# Side-chain choices in a minibinder against YigI

The target is the bacterial medium/long-chain acyl-CoA thioesterase YigI.

Target sequence: MPVLELLQQVNASAAFNRWCGMEVTQADSGSVELRLPWRAEMGQYSGLLHAGLAATVMETASGFAAATQCGPQVLVTQFSVNCLRPAQGVAFVARARVIKAGKVQSFTQCDLFAVDAAGAEKLVANCQAVLAVGTTPA

Starting binder sequence: SEDVTIAELSERMRRSGLPMNESTLFAEGFLQVAQQYEAEGDLEKARAFVRKALAWYERAVEEARQ

A model of the two together, with the target as the first chain:
Amino acid sequence: MPVLELLQQVNASAAFNRWCGMEVTQADSGSVELRLPWRAEMGQYSGLLHAGLAATVMETASGFAAATQCGPQVLVTQFSVNCLRPAQGVAFVARARVIKAGKVQSFTQCDLFAVDAAGAEKLVANCQAVLAVGTTPA
Amino acid sequence: SEDVTIAELSERMRRSGLPMNESTLFAEGFLQVAQQYEAEGDLEKARAFVRKALAWYERAVEEARQ
Repeated sequence: MPVLELLQQVNASAAFNRWCGMEVTQADSGSVELRLPWRAEMGQYSGLLHAGLAATVMETASGFAAATQCGPQVLVTQFSVNCLRPAQGVAFVARARVIKAGKVQSFTQCDLFAVDAAGAEKLVANCQAVLAVGTTPA
Repeated sequence: SEDVTIAELSERMRRSGLPMNESTLFAEGFLQVAQQYEAEGDLEKARAFVRKALAWYERAVEEARQ
């Protein structure tokens, strides 16, 4: 629970994250959950969540998850997104976890769920990421 | 003038060699928050978060002595 408050402040400090409307809802060592409430501006031409925003929330959750074990000097160097179902919901929840926390790289998995009005979740995308660890701060 | 700058605290933390743990994570995280607010020109928030980072850093130093 303590790391949740830290990540909420880190998230709030980022103008892009504020613009997206991402919320940090759970955090523990190696595990982070983000929520993205739906807004019409997020829709691609069919009204589904734009895949770019799906990728954004999963990549952000992955970076936060890695940071809880490796410190904030982590940088995503590669990520891969699989779009599995139409992303339609009142909100989207990304759950990221660290698979392997290595000395120079961290490997993460993230699942993205669409939440309907009744609160039911469906898996709509996943993401695997590789992050560089231990770089010099700016 | 009594406030530690981002650069000063960053240098202290780098020199300390302290291990990665909860206190050092919070110190580094709040320093990053301060850097982001400084980049946006919100110097009041930047200074507030430098003070938070410093408090966590000092806690990490004290814990390492035990």

All structures and binding outcomes described here are computed predictions, and none has been measured.

## The middle of the binder's second helix

The first mutant carries G29F, in the binder's second helix, where the glycine only grazes target residues L6, V10 and P72. The swap is predicted to be helpful, and this mutant becomes the working design. The new ring lies against L6, L7, V10, A67 and P72 of the target, and probably fills a nonpolar space that glycine leaves empty. Elsewhere, binder K52 gains a hydrogen bond to target Q9, while binder M20 and F49 lose touch with target G71 and Q9, respectively.

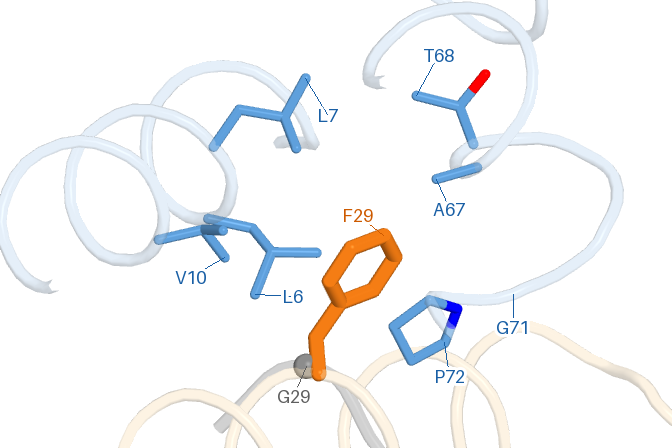
G29F, with the old residue in gray, the new side chain in orange, and target residues including L6, L7, V10, A67 and P72 in blue. Throughout, dashed lines are the polar contacts of just the one model drawn; the description keeps to bonds found in a majority of the models.

Next, Y37F removes the hydroxyl from a binder tyrosine that rests against target S13. This is predicted to be very harmful, so Y37 stays. Phenylalanine still meets S13, and the contacts do not explain the loss. The hydroxyl appears to matter, although no hydrogen bond from it to the target is seen.

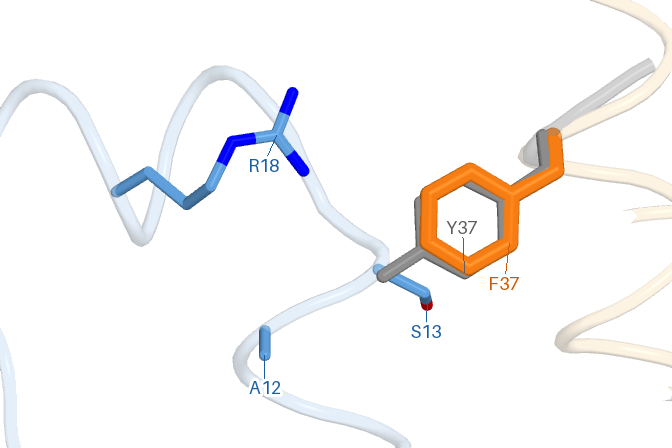
Y37F beside target residues A12, S13 and R18.

F29Y adds a hydroxyl to the binder ring that sits among target L6, L7, V10, A67 and P72. The prediction is a harmful effect, and the working design keeps F29. Tyrosine touches the same residues, and there are even new contacts from binder M20 to target Q69 and from binder L25 to target L6 and P72. A likely cost is placing a polar group in nonpolar surroundings, where it gives up water without finding another partner.

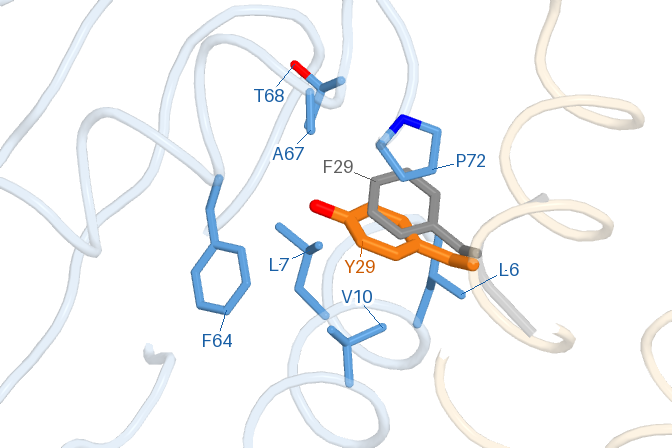
F29Y among target residues including L6, L7, V10, F64, A67 and P72.

With Q36Y, an aromatic ring replaces a binder glutamine that lies against target S13. The swap is predicted to be strongly harmful and is dropped. The mutant cannot be placed reliably on the target, so there are no new contacts to interpret. Tyrosine may simply be too bulky for this spot.

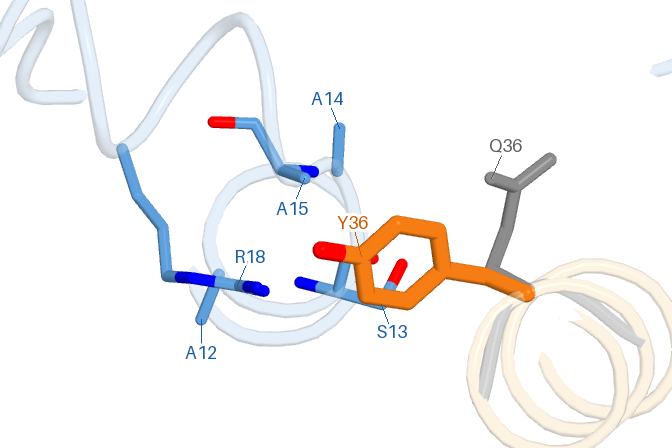
Q36Y, overlaid on the working design's pose, near target A12, S13, A14, A15 and R18.

Binder V33 touches target V10 and S13, and V33N turns it into an amide of similar size. A very harmful effect is predicted, leaving valine in place. No dependable bound arrangement emerges for this mutant. Plausibly, target V10 needs a nonpolar neighbor, which asparagine cannot supply.

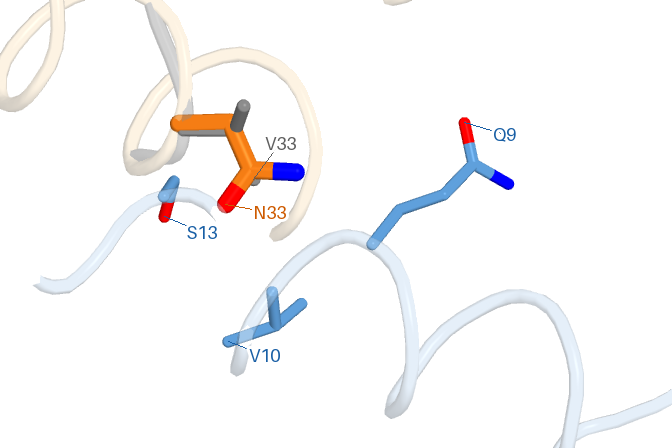
V33N, superimposed on the working design's pose, with target Q9, V10 and S13.

F29D puts a short, negatively charged side chain where the binder's ring meets target L6, L7, V10, A67 and P72. It is predicted to be severely harmful and is not kept. Where the mutant would sit is uncertain. The likely problem is twofold: aspartate covers little of the nonpolar patch, and burying its charge there would be costly.

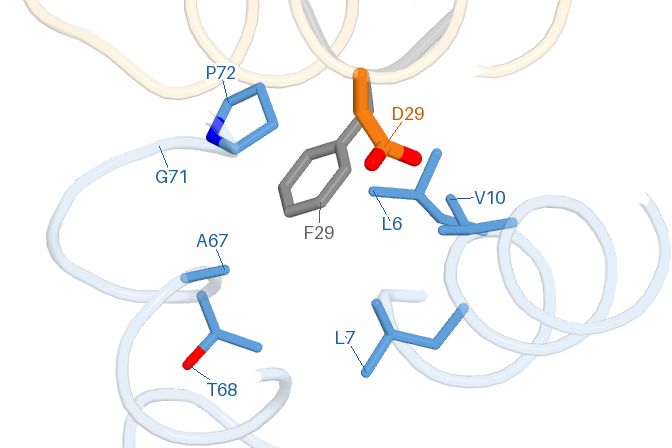
F29D, laid onto the working design's pose, amid target residues including L6, L7, V10, A67 and P72.

Y37S keeps a hydroxyl but removes the ring from the binder residue that leans on target S13. This swap is predicted to be very harmful, and tyrosine remains. The modelled complex is too uncertain to give contacts. Taken with Y37F, the result suggests that neither a ring alone nor a hydroxyl on a short side chain is enough.

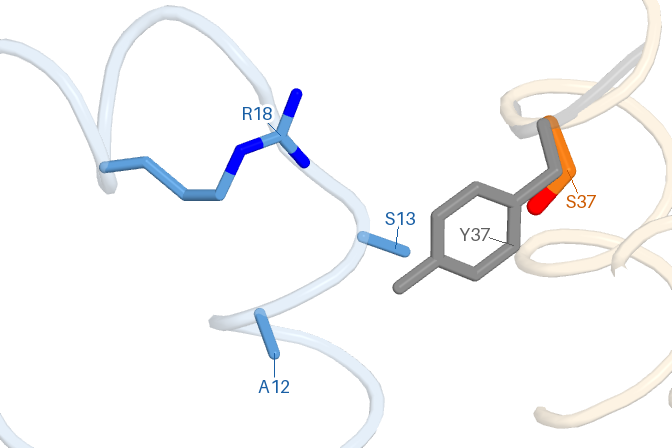
Y37S, overlaid on the working design's pose, next to target A12, S13 and R18.

## The rim of the interface

In F30L, leucine replaces a binder ring that contacts target M1, L6 and Q9. The swap is predicted to be harmless but brings no gain, so the working design keeps F30. Leucine reaches only L6, and binder K52 loses its hydrogen bond to target Q9. Meanwhile, binder L25, F26 and F49 pick up contacts with target G71, P2 and Q9, respectively, which may make up the difference.

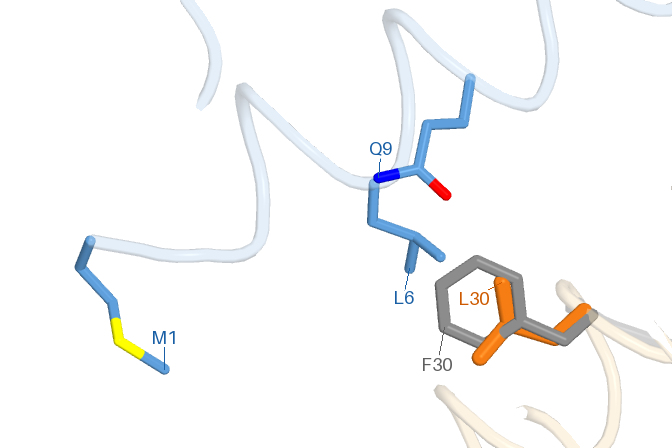
F30L with target residues M1, L6 and Q9.

Toward the end of the second helix, binder E40 forms a salt bridge with target R18, and E40D shortens it by one carbon. The shortening is predicted to be harmful, and glutamate is retained. Aspartate makes only glancing contact with target S13 and R18, and the salt bridge is gone. Since the charge is unchanged, reach is probably what counts.

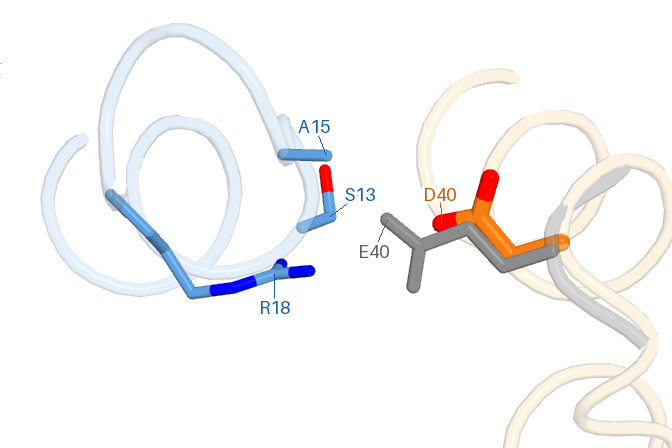
E40D near target residues S13, A15 and R18.

F26Y adds a hydroxyl at the other end of that helix, on a binder ring that touches target M1 and L6. It is predicted to be helpful and joins G29F in the working design. Tyrosine keeps those contacts and hydrogen-bonds to the backbone of target M1 and V3, while binder M20 gains contact with target C70. The contrast with F29Y is useful: the same added hydroxyl probably pays off here because the target's N-terminal backbone offers it polar partners.

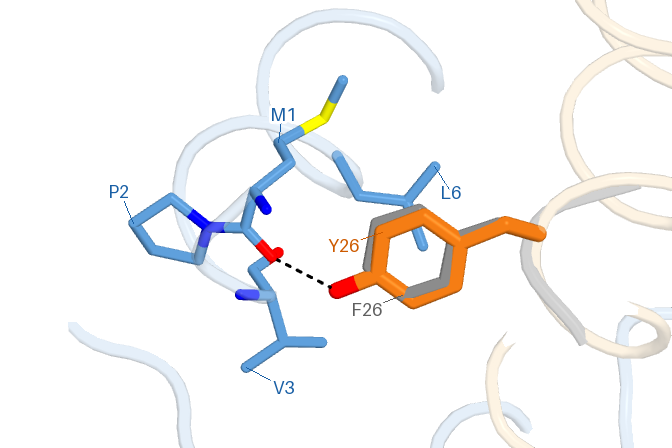
F26Y alongside target residues M1, P2, V3 and L6.

Binder E28 rests on target P72, and E28W exchanges it for a large aromatic side chain. The predicted effect is neutral, and E28 stays. Tryptophan also meets P72. Binder M20 and L25 gain contacts with target G71 and T68, respectively, but binder Q32 loses a hydrogen bond to the backbone of target P72. These changes may cancel, and the extra bulk itself finds no new partner.

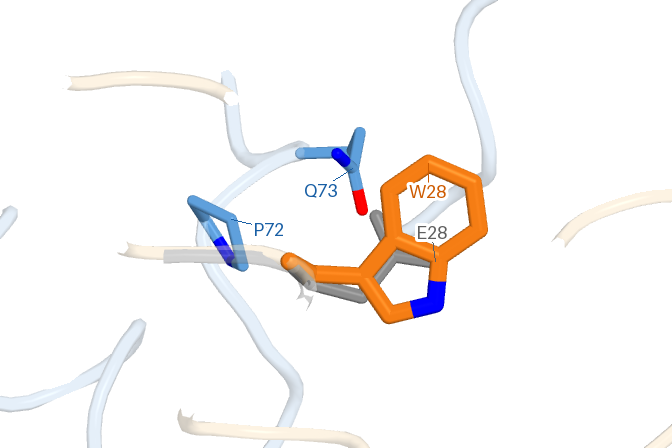
E28W beside target residues P72 and Q73.

F30I places isoleucine where the binder's phenylalanine meets target M1, L6 and Q9. This is predicted to be highly harmful and is set aside. Isoleucine touches only L6, just as leucine does, but the contacts gained elsewhere with leucine do not appear. Its branch close to the backbone may fit this helical site less well. The comparison is imperfect, because only the isoleucine mutant also carries Y26.

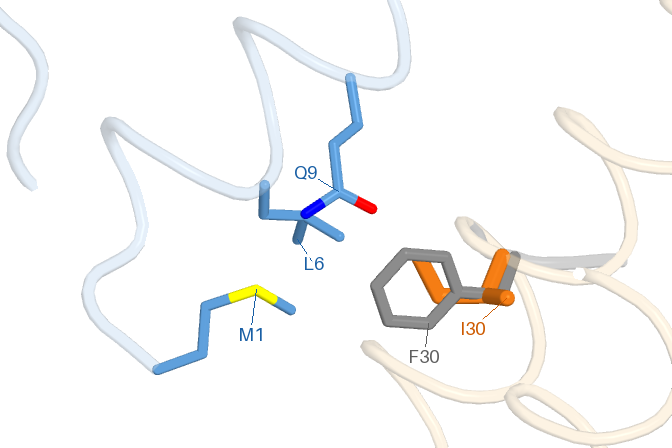
F30I facing target residues M1, L6 and Q9.

Y26H brings a smaller ring to the binder position that touches target M1 and L6 and hydrogen-bonds to the backbone of M1 and V3. A harmful effect is predicted, so the working design retains Y26. Histidine preserves the packing and the bond to M1 but loses the bond to V3, and binder M20 parts from target C70. It probably cannot span this stretch of backbone as the tyrosine hydroxyl does.

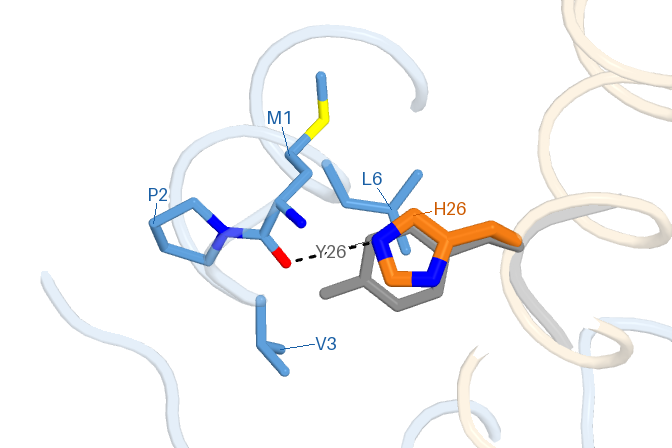
Y26H with target residues M1, P2, V3 and L6.

## The surface around target V10 and S13

F29Q sets an uncharged, flexible amide in place of the binder ring that contacts target L6, L7, V10, A67 and P72. The swap is predicted to be very harmful, and F29 is kept. Glutamine holds on to L6 and P72 alone. Together, the variants at this position suggest that the patch needs a side chain that is both large and nonpolar.

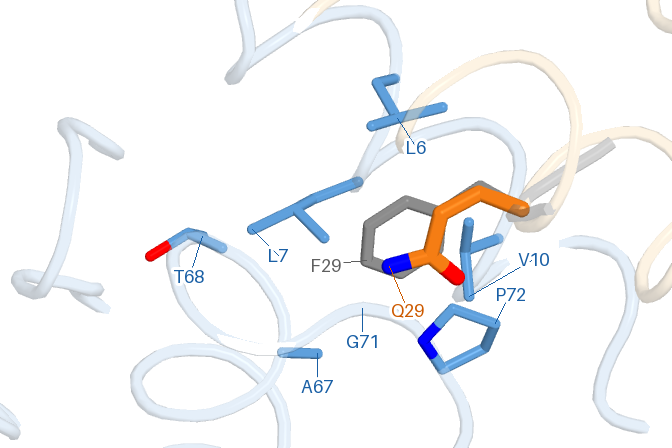
F29Q among target residues including L6, L7, V10, A67 and P72.

Q36N trims one carbon from the binder glutamine lying against target S13. This swap is predicted to be helpful, and the working design becomes F26Y/G29F/Q36N. Asparagine stays in contact with S13 and now hydrogen-bonds to it, although binder Q32 loses its bond to the backbone of target P72. The shorter side chain probably holds its amide at a better distance from the serine. A close approach here would also fit the result for the bulky Q36Y.

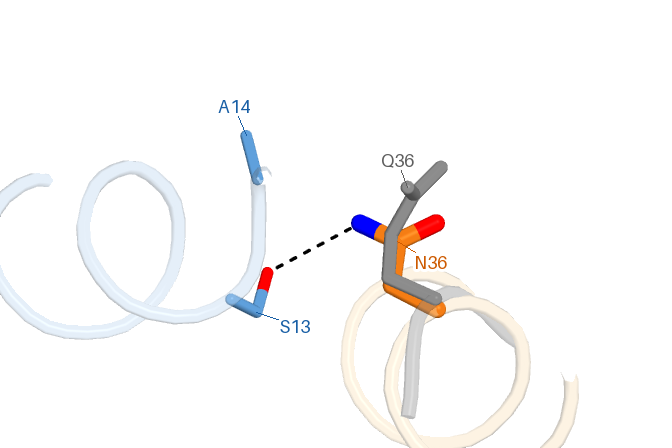
Q36N next to target residues S13 and A14.

Y37T substitutes a small, branched alcohol for the binder tyrosine that touches target S13. It is predicted to be strongly harmful and is not carried forward. Threonine makes no consistent contact with the target. Target Q9 loses both its contact with binder F30 and its hydrogen bond with binder K52, though binder L25 now meets target T68. As with serine, the side chain is probably too short to stand in for tyrosine.

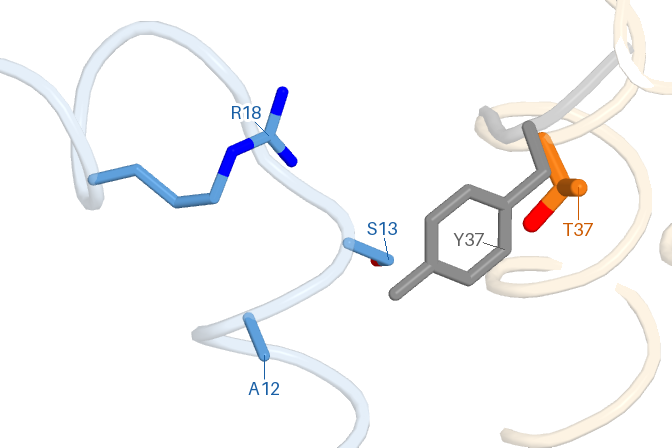
Y37T near target residues A12, S13 and R18.

V33N now returns in a working design that includes Y26 and N36, with the binder's valine still against target V10 and S13. The prediction is again very harmful, and V33 stays. This time the contacts can be read: asparagine touches both residues and hydrogen-bonds to S13 and to the backbone of V10, and binder Q32 also reaches target V10. However, binder Y26 loses its bond to target V3, and binder F30 and K52 both let go of target Q9. The new hydrogen bonds apparently fail to repay the cost of burying an amide and disturbing the surrounding interface.

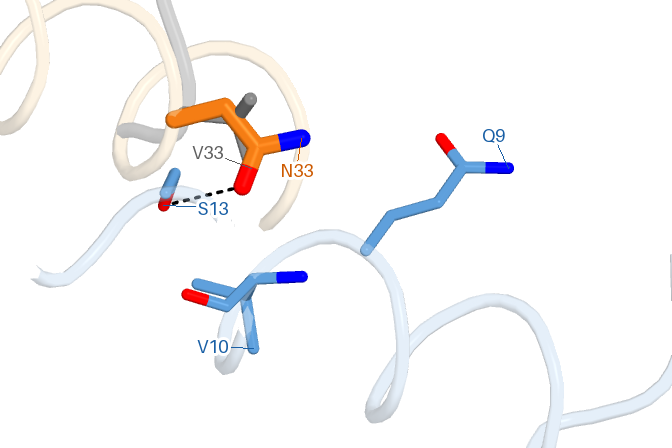
V33N with target residues Q9, V10 and S13.

## The binder's first helix and the target's tail

R14Y lies in the binder's first helix, where arginine only brushes target P137 and A138. The swap is predicted to be harmless, with no real benefit, and R14 is retained. Tyrosine makes similarly faint contact with target T135 and P137. The position is probably too peripheral for this change to matter.

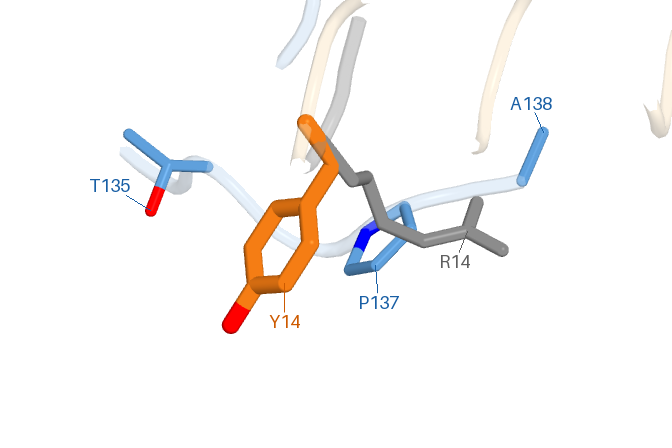
R14Y near target residues T135, P137 and A138.

## The interface as a whole

The best design in the series is F26Y/G29F/Q36N. It is predicted to be a far better binder than the starting design, and its interface is modelled with confidence.

Final binder sequence: SEDVTIAELSERMRRSGLPMNESTLYAEFFLQVAQNYEAEGDLEKARAFVRKALAWYERAVEEARQ

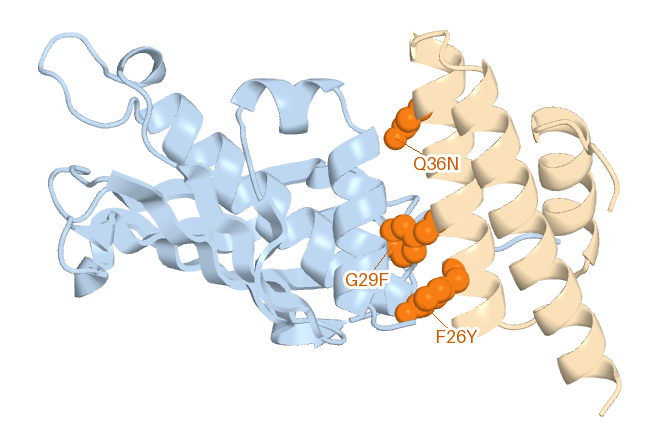
The final complex, with the target in pale blue, the binder in pale orange, and the side chains changed by F26Y/G29F/Q36N as orange spheres.

The predictions favor an interface carried by the binder's second helix, with a nonpolar center. Binder position 29 does best with phenylalanine, which in the final complex covers target L6, L7, V10, A67, G71 and P72. Position 33 favors valine over asparagine against target V10 and S13. Position 30, beside target L6, accepts phenylalanine or leucine but fares badly with isoleucine.

Around that center, the predictions favor polar groups whose length matches their partners: tyrosine at binder position 26 for the backbone of target M1 and V3, asparagine at 36 for target S13, and glutamate at 40 for target R18. Binder position 37 prefers tyrosine to every alternative tried, for reasons the contacts only partly reveal. Binder K52 adds a hydrogen bond to target Q9 from the third helix, though its importance is not tested directly.

The predictions argue against polar or charged side chains at binder positions 29 and 33, a bulky ring at 36, and shorter replacements at 26, 37 and 40. The aromatic swaps at 14 and 28 are tolerated, but are not expected to strengthen binding.